# Substitutions in a nanobody against thioredoxin

The target was thioredoxin from a Candidatus Saccharibacteria bacterium.

Target sequence: MKLVILYRPLSEHGSKTEEFMREYRRIYPESKIEVIEIDTREGMAMASLYDVVQYPAILALRTDGSVADIWQGDNFPLMQEVLATTRT

Starting nanobody, numbered sequentially along the chain: QVQLVETGGGLVQAGGSLRLSCAASGRTSSIENMAWFRQAPGTEREFVALIKKDGSTRYADSVKGRFVISRDNDKNMAYLQMNSLKSEDTAIYYCGAAEAILTSVANVLPFIDYWGQGTQVTVSS

Here is the predicted structure of the unmutated complex.
């Protein structure tokens, strides 16, 4: 399971994304995390592929690239929700 | 966790070369990115170069074409080959490491998880 985070770094959402990642890595140090800036070719391609329309967005992807869960919008999910999906 | 130790700093004349090494120990399999930053007195820590686990690299414009970052995943080492050194390259050089995969992320500084203590590089003219 990999966590993919799509974010825009120039706003309060960027700072909150960075804080979320620090806490997530603290709790789950073996986790695979990818961070992608949304305003890039790679970010826009990922958003198109998974139908992401609100930012920031957090995607939990299985090894085969299928979606386990998606959280998008300015309300970050509870840490426990994300951990339950990614299986610590 | 992960510990980083820089070596290879020293005094060198302008136009010369120097090679920095960064040895990682601990839980090193989790490290996706190794990077070099530098800081001169009275300035902020400045990005120099980044190398990912897959070998891809990125450089600050000020060092592009003169510095080469490399990595040995089996030895948990990162290296910075610094050529055509200028007095402006004088700084403390810090090795940094990050566990997250950073895809098209312009400012990597917030995502650096581990820092070394730094090694002084002084370029005399």
């Amino acid at each position: 399971m990999k966590l993919v985070i799509l974010y825009r770094p120039l706003s309060e959402h960027g700072s909150k994304t960075e804080e979320f990642m620090r806490e997530y890595r603290r709790i789950y140090p073996e986790s695979k995390i990818e961070v992608i800036e949304i305003d890039t070719r790679e970010g826009m391609a990922m958003a198109s592929l998974y139908d992401v329309v609100q930012y920031p967005a957090i995607l939990a992807l299985r090894t085969d690239g299928s979606v386990a869960d998606i959280w998008q919008g300015d309300n970050f999910p509870l840490m426990q929700e994300v951990l339950a999906t990614t299986r610590t | 966790q992960v510990q980083l130790v820089e070596t290879g700093g020293g005094l060198v004349q302008a136009g010369g070369s120097l090679r920095l090494s960064c040895a990682a120990s601990g839980r090193t399999s989790s490290i996706e990115n190794m990077a070099w930053f530098r800081q001169a007195p009275g300035t902020e820590r400045e990005f120099v170069a980044l190398i990912k686990k897959d070998g891809s690299t990125r450089y600050a414009d000020s060092v592009k074409g003169r510095f080469v970052i490399s990595r040995d995943n089996d030895k948990n080492m990162a290296y910075l080959q610094m050529n055509s050194l200028k007095s402006e390259d004088t700084a403390i050089y810090y090795c940094g490491a990050a566990e997250a995969i950073l895809t098209s992320v312009a400012n990597v500084l917030p995502f650096i998880d581990y820092w070394g203590q730094g090694t002084q590089v002084t370029v005399s003219s």

All structures and binding effects reported here came from computation, and none was measured.

(1) L102G/F111L/D113T altered CDR3 of the starting nanobody, the initial running best. L102 had packed against target V35, F111 against target Y7, E18, M21 and V35, and D113 had formed a salt bridge with target R25. With these substitutions, predicted binding fell sharply. No reliable pose emerged, perhaps because nonpolar surface and a charge pair were removed together.

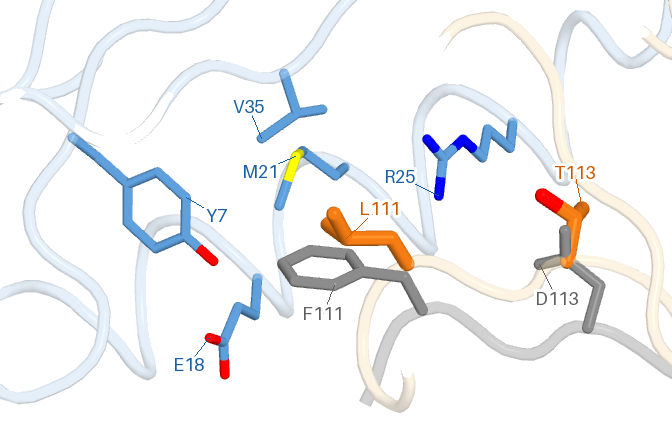
F111L and D113T near target Y7, E18, M21, R25 and V35, with old side chains gray, new ones orange and target residues blue. Only one of the repeated predictions is pictured each time, with dashes for its possible hydrogen bonds; the text goes by what most predictions agree on, which may be fewer bonds.

(2) R58E/A100L replaced R58 in CDR2, which had no stable target contact, and A100 in CDR3, which lay against target I33. Per the model, binding moved upward, and this design became the running best. E58 stayed out of contact, while L100 reached target R25, I33 and V35. The larger side chain probably buried more nonpolar surface, although binder P110 and F111 lost some packing.

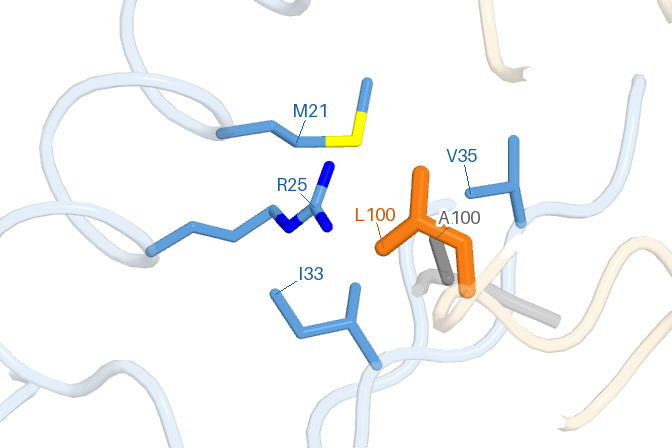
A100L with target M21, R25, I33 and V35.

(3) L100P/T103D changed that leucine and T103, which hydrogen-bonded to target E34, packed against E34, I36 and E42, and paired backbones with V35. Predicted affinity was greatly reduced. The complex could not be modelled with confidence. Proline may have distorted the loop, and aspartate would have brought negative charge near two target glutamates.

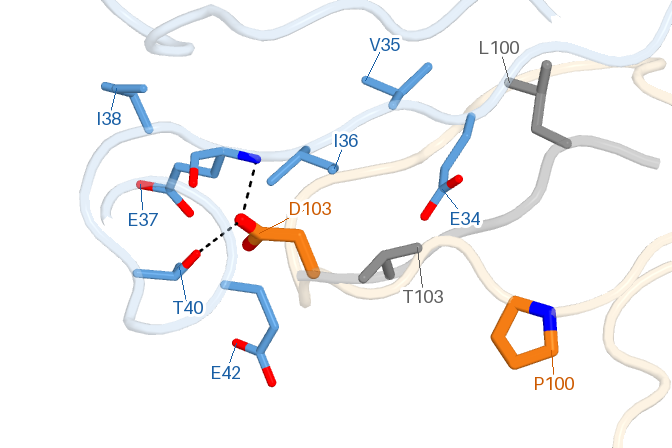
T103D and L100P with target E34, V35, I36, E37, T40 and E42.

(4) R27A/E99Q/N107A replaced R27 in CDR1, which grazed target P29, and two CDR3 residues: E99, salt-bridged to target R25, and N107, which grazed target E37. Of the two designs, the running best was predicted to bind far better. Q99 still hydrogen-bonded to R25, A27 made no lasting contact, and binder L102 lost its packing on target V35. These modest changes did not clearly explain so large a loss.

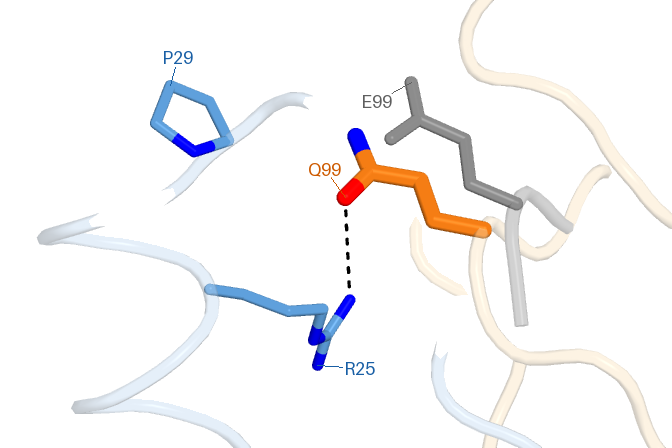
E99Q with target R25 and P29.

(5) A106S/P110R changed two CDR3 residues. A106 had bonded to target E37 through its backbone, and P110 no longer had a stable contact. The computed effect on binding was favorable, and both substitutions were carried forward. S106 added a side-chain hydrogen bond to E37, and R110 formed a salt bridge with target E18. Either pairing with an acidic residue could have supplied the gain.

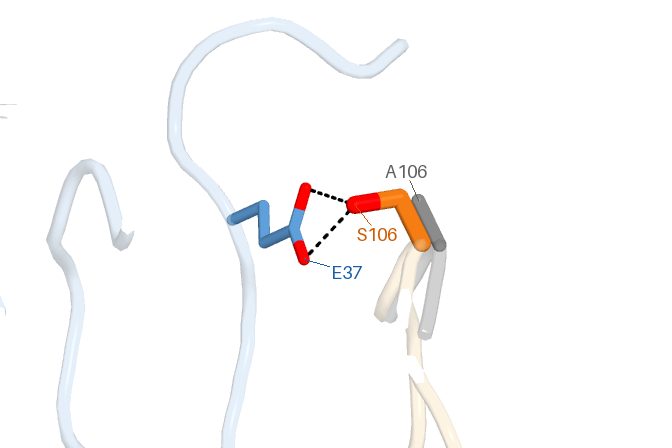
A106S with target E37.

(6) E99N/L109G replaced the glutamate paired with target R25 and a CDR3 leucine with no persistent contact. When these were applied, predicted binding stayed about flat, and the running best was retained. N99 only brushed R25, and G109 made no stable contact. The salt bridge from position 99 therefore appeared dispensable.

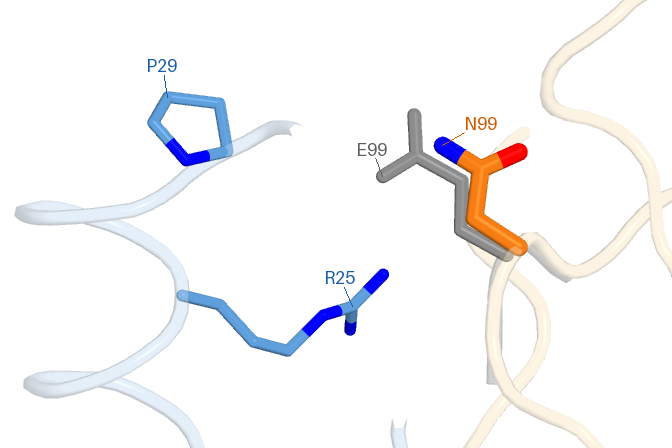
E99N with target R25 and P29.

(7) L102R/F111L changed L102, which rested on target V35, and F111, now only lightly touching target Y7, E18, M21 and V35. Modelled binding moved steeply downward. No dependable pose was found. A charged side chain may have suited V35 poorly, or the phenyl ring may have mattered more than its light contacts suggested.

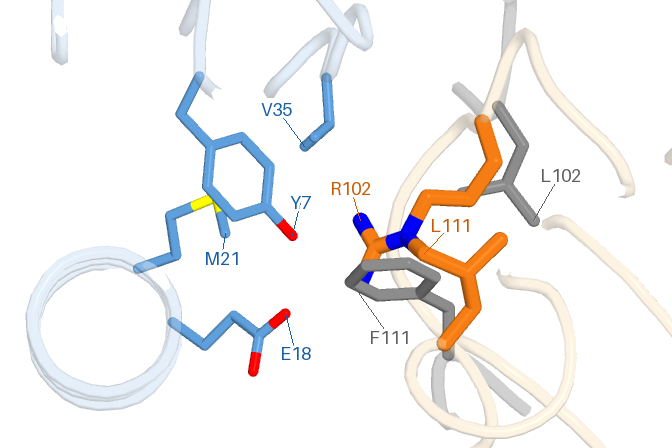
F111L and L102R with target Y7, E18, M21 and V35.

(8) I101L/S106H replaced I101, which paired backbones with target I33 and V35 and packed against E34, and S106, bonded to target E37. Expected affinity was much reduced. L101 nevertheless kept the same contacts, and H106 held E37 while also reaching target D39. The contacts did not account for the loss, although β-branched isoleucine may have supported strand pairing better than leucine.

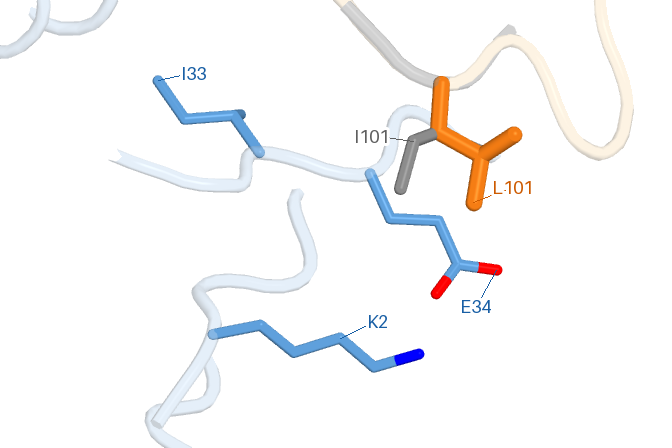
I101L with target K2, I33 and E34.

(9) V105N/N107V changed V105, which packed against target V35, and N107, at the edge of target E37. The running best was by far the stronger predicted binder. N105 lost stable contact, V107 only skimmed the target, and binder T103 lost its hydrogen bonds to target E34 and V35. Replacing a nonpolar contact with an amide may have loosened the neighboring strand pairing.

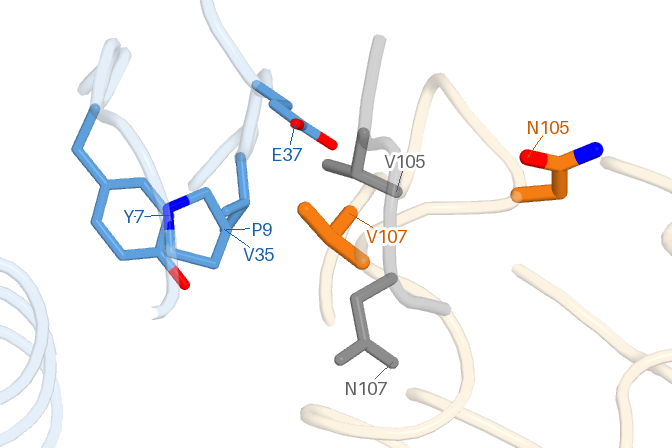
N107V and V105N with target Y7, P9, V35 and E37, the old binder laid onto the new pose.

(10) T28A/T103V/S104N replaced T28 in CDR1, which lacked stable contacts, T103, bonded to target E34 and V35, and S104. That serine paired backbones with target V35 and E37, lay against I36, and hydrogen-bonded to T40 and E42. The computed effect was strongly unfavorable. No credible pose remained, possibly because two small hydroxyl side chains facing the target's glutamates were lost at once.

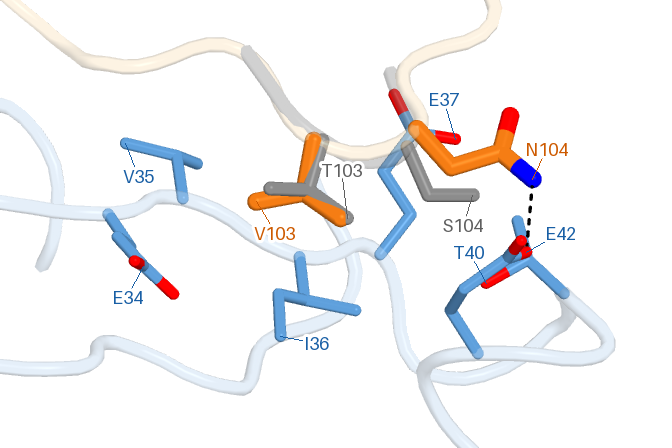
S104N and T103V with target E34, V35, I36, E37, T40 and E42.

(11) S56G/E99N/V108P changed S56 in CDR2 and V108 in CDR3, neither in regular contact, along with E99, paired with target R25. With these in place, predicted binding held roughly level, and the running best stood. G56 and P108 remained off the target, and N99 hardly met R25. As in design 6, that salt bridge seemed to contribute little.

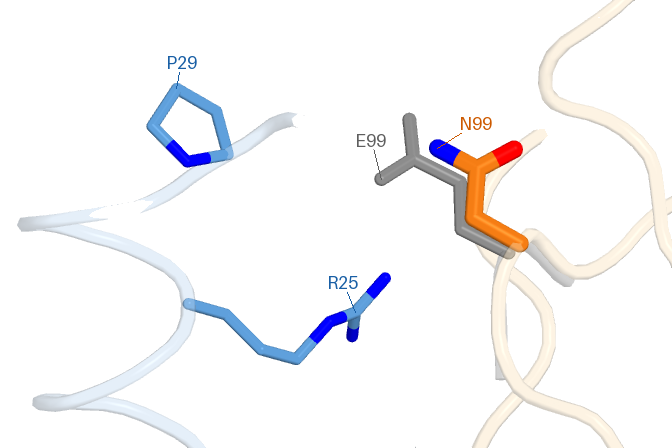
E99N with target R25 and P29.

(12) E32L/F111E/D113S replaced E32 in CDR1 and D113, salt-bridged to target K32 and R25 respectively, and F111, lightly touching target Y7, E18, M21 and V35. Per the model, binding dropped sharply. The pose was unresolved. Two charge pairs had been removed and a carboxylate introduced by a largely nonpolar patch, and any of these could have been costly.

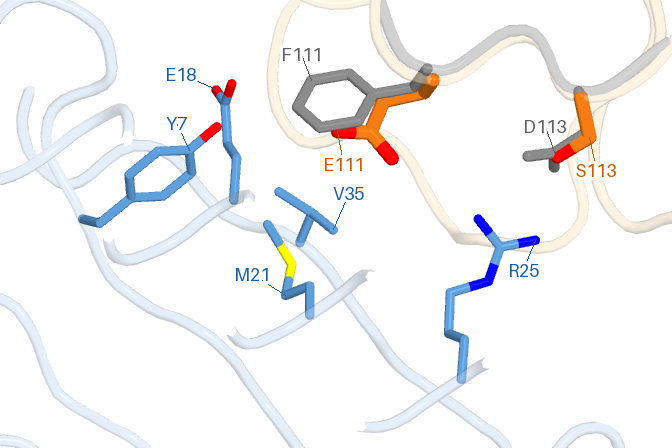
F111E and D113S with target Y7, E18, M21, R25 and V35, the variant laid onto the earlier design's pose.

(13) S29F/N33T/L100W changed two CDR1 residues, S29, which grazed target K32, and N33, which had no stable contact, together with L100, packed against target R25, I33 and V35. Predicted affinity was greatly improved, and this design became the running best. W100 kept the leucine's contacts and added target M21 and R22, while F29 and T33 made no lasting contact. The backbone of binder R110 gained a hydrogen bond to target R22, and binder E32 lost its salt bridge. The broad indole ring, spanning target helix and strand, was the likeliest source of the gain.

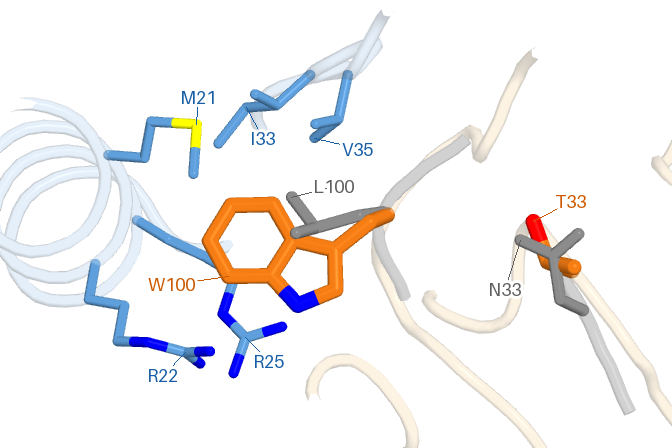
L100W and N33T with target M21, R22, R25, I33 and V35.

(14) L102R/T103L replaced L102, on target V35, and T103, which contacted target E34, V35, I36 and E42. Of the two designs, the running best bound far better in the model. The pose shifted: R102 paired backbones with target I33 and V35, as binder I101 had, L103 packed against V35, and binder W100 left target M21 and R22. The loop appeared to have slipped by one residue along the target strand.

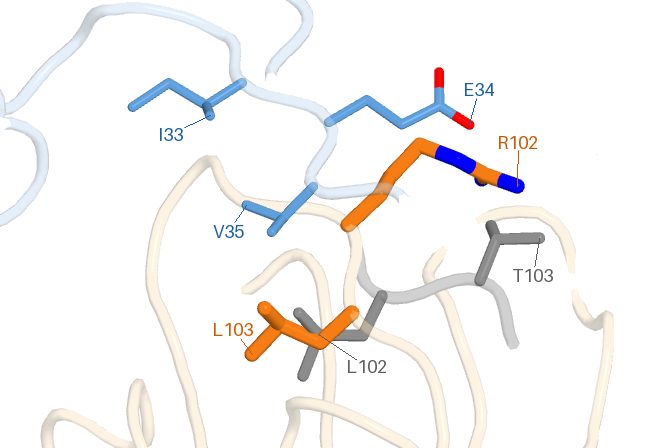
T103L and L102R with target I33, E34 and V35, the old binder laid onto the new pose.

(15) W100V/T103V changed the tryptophan spanning target helix and strand and the threonine hydrogen-bonded to target E34. The predicted effect on binding was highly unfavorable. V100 did not reach target M21 or R22. V103 kept the backbone pairing but lost the E34 hydrogen bond and contact with target E42. Both the smaller surface and the missing hydroxyl could have contributed.

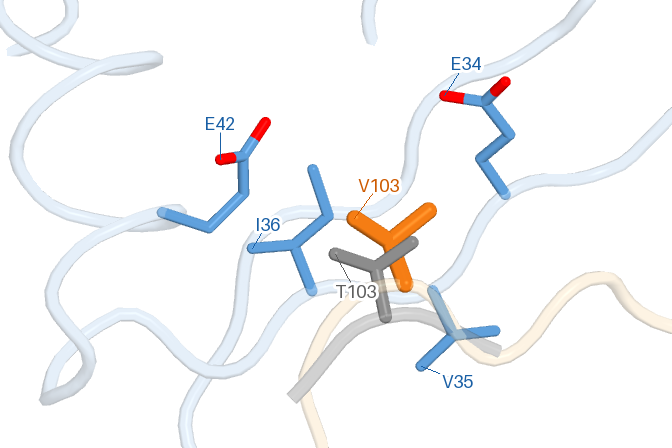
T103V with target E34, V35, I36 and E42.

(16) W100Y/S106V/F111L replaced the same tryptophan, S106, bonded to target E37, and F111, packed against target M21 and V35. When these were applied, computed binding went down steeply. Y100 lost target R22, V106 lost the side-chain hydrogen bond to E37, and L111 lost M21. Thinner coverage of the target helix was one plausible cause.

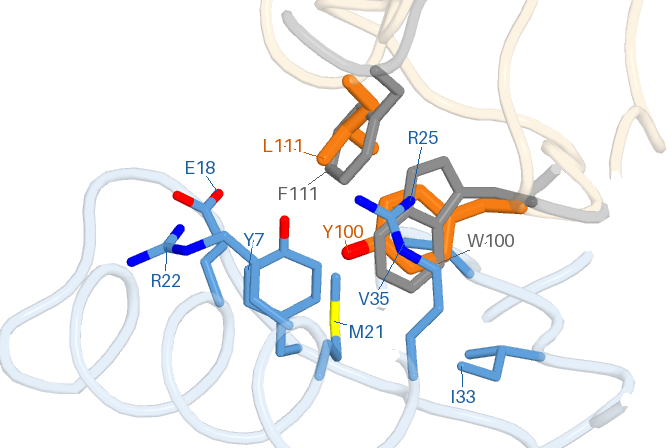
W100Y and F111L with target Y7, E18, M21, R22, R25, I33 and V35.

(17) E99N/W100L changed E99, paired with target R25, and W100, on target M21, R22, R25, I33 and V35. Modelled binding moved downward. N99 scarcely met R25, L100 lost M21 and R22, and binder F111 lost its packing. Because designs 6 and 11 had tolerated E99N, removal of the tryptophan was the more likely cause.

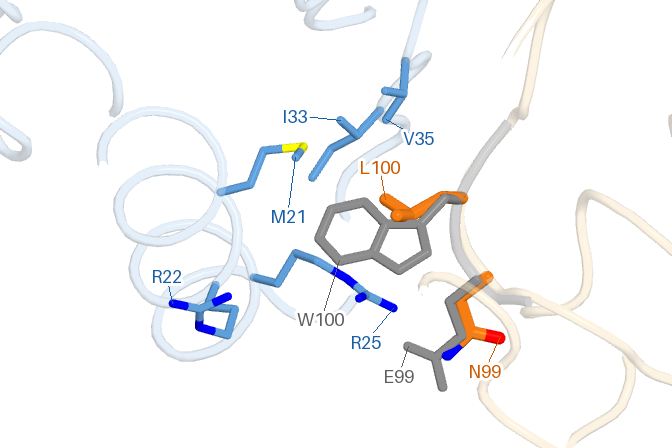
W100L and E99N with target M21, R22, R25, I33 and V35.

(18) E99P/S104R/D113I replaced both acidic residues paired with target R25, and S104, which lay against target T40 and E42. Predicted affinity was severely reduced. P99 still packed against R25, but neither salt bridge survived, and R104 only skirted target E37, T40 and E42. R25 may have needed at least one acidic partner, or arginine may have been too bulky at 104.

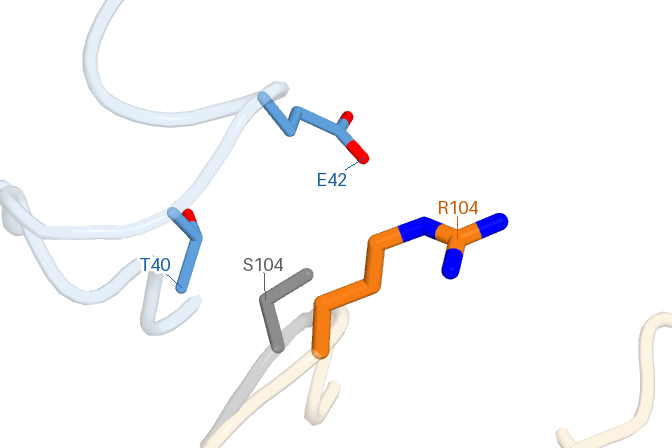
S104R with target T40 and E42.

(19) L102F/S106T changed L102, on target V35, and S106, bonded to target E37. The running best was predicted to be much the better binder. T106 kept the serine's hydrogen bonds and added packing, whereas F102 made only marginal contact with V35. A poor fit of the ring was the more apparent explanation, though the threonine could not be excluded.

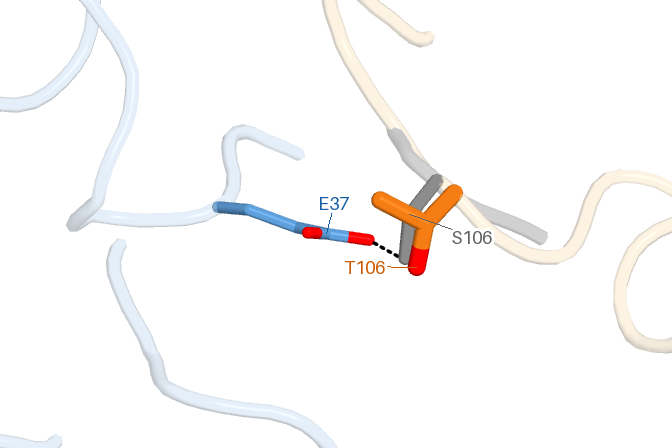
S106T with target E37.

Design 13 was the best overall and was predicted to bind far better than the start, with a confidently modelled interface. It carried S29F/N33T/R58E/A100W/A106S/P110R.

Final sequence: QVQLVETGGGLVQAGGSLRLSCAASGRTFSIETMAWFRQAPGTEREFVALIKKDGSTEYADSVKGRFVISRDNDKNMAYLQMNSLKSEDTAIYYCGAAEWILTSVSNVLRFIDYWGQGTQVTVSS

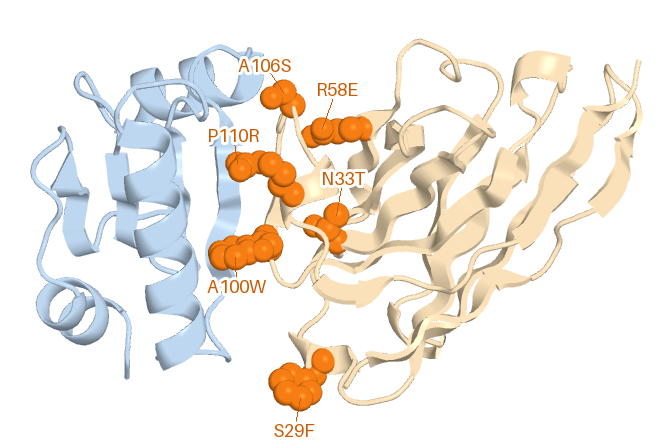
The whole final complex, with the target pale blue, the binder pale orange and side chains that differ from the start as orange spheres.

The predictions favored a CDR3 that paired its backbone with the target strand around I33 to E37, through binder I101 and T103. They favored a large aromatic side chain at binder position 100, with tryptophan reaching target M21, R22, R25, I33 and V35, and nonpolar L102, V105 and F111 around target V35. Small hydroxyl residues at binder positions 103, 104 and 106 suited target E34, E42 and E37, while binder R110 and D113 complemented target E18 and R25. Designs carrying asparagine at binder position 99 with changes at 56, 108 or 109 were tolerated.

The predictions argued against shrinking W100, replacing L102, T103 or F111, enlarging S104, or removing both acidic partners of target R25. Even conservative substitutions in CDR3 accompanied large predicted losses. Every design changed several residues, so these preferences remained inferences from combinations.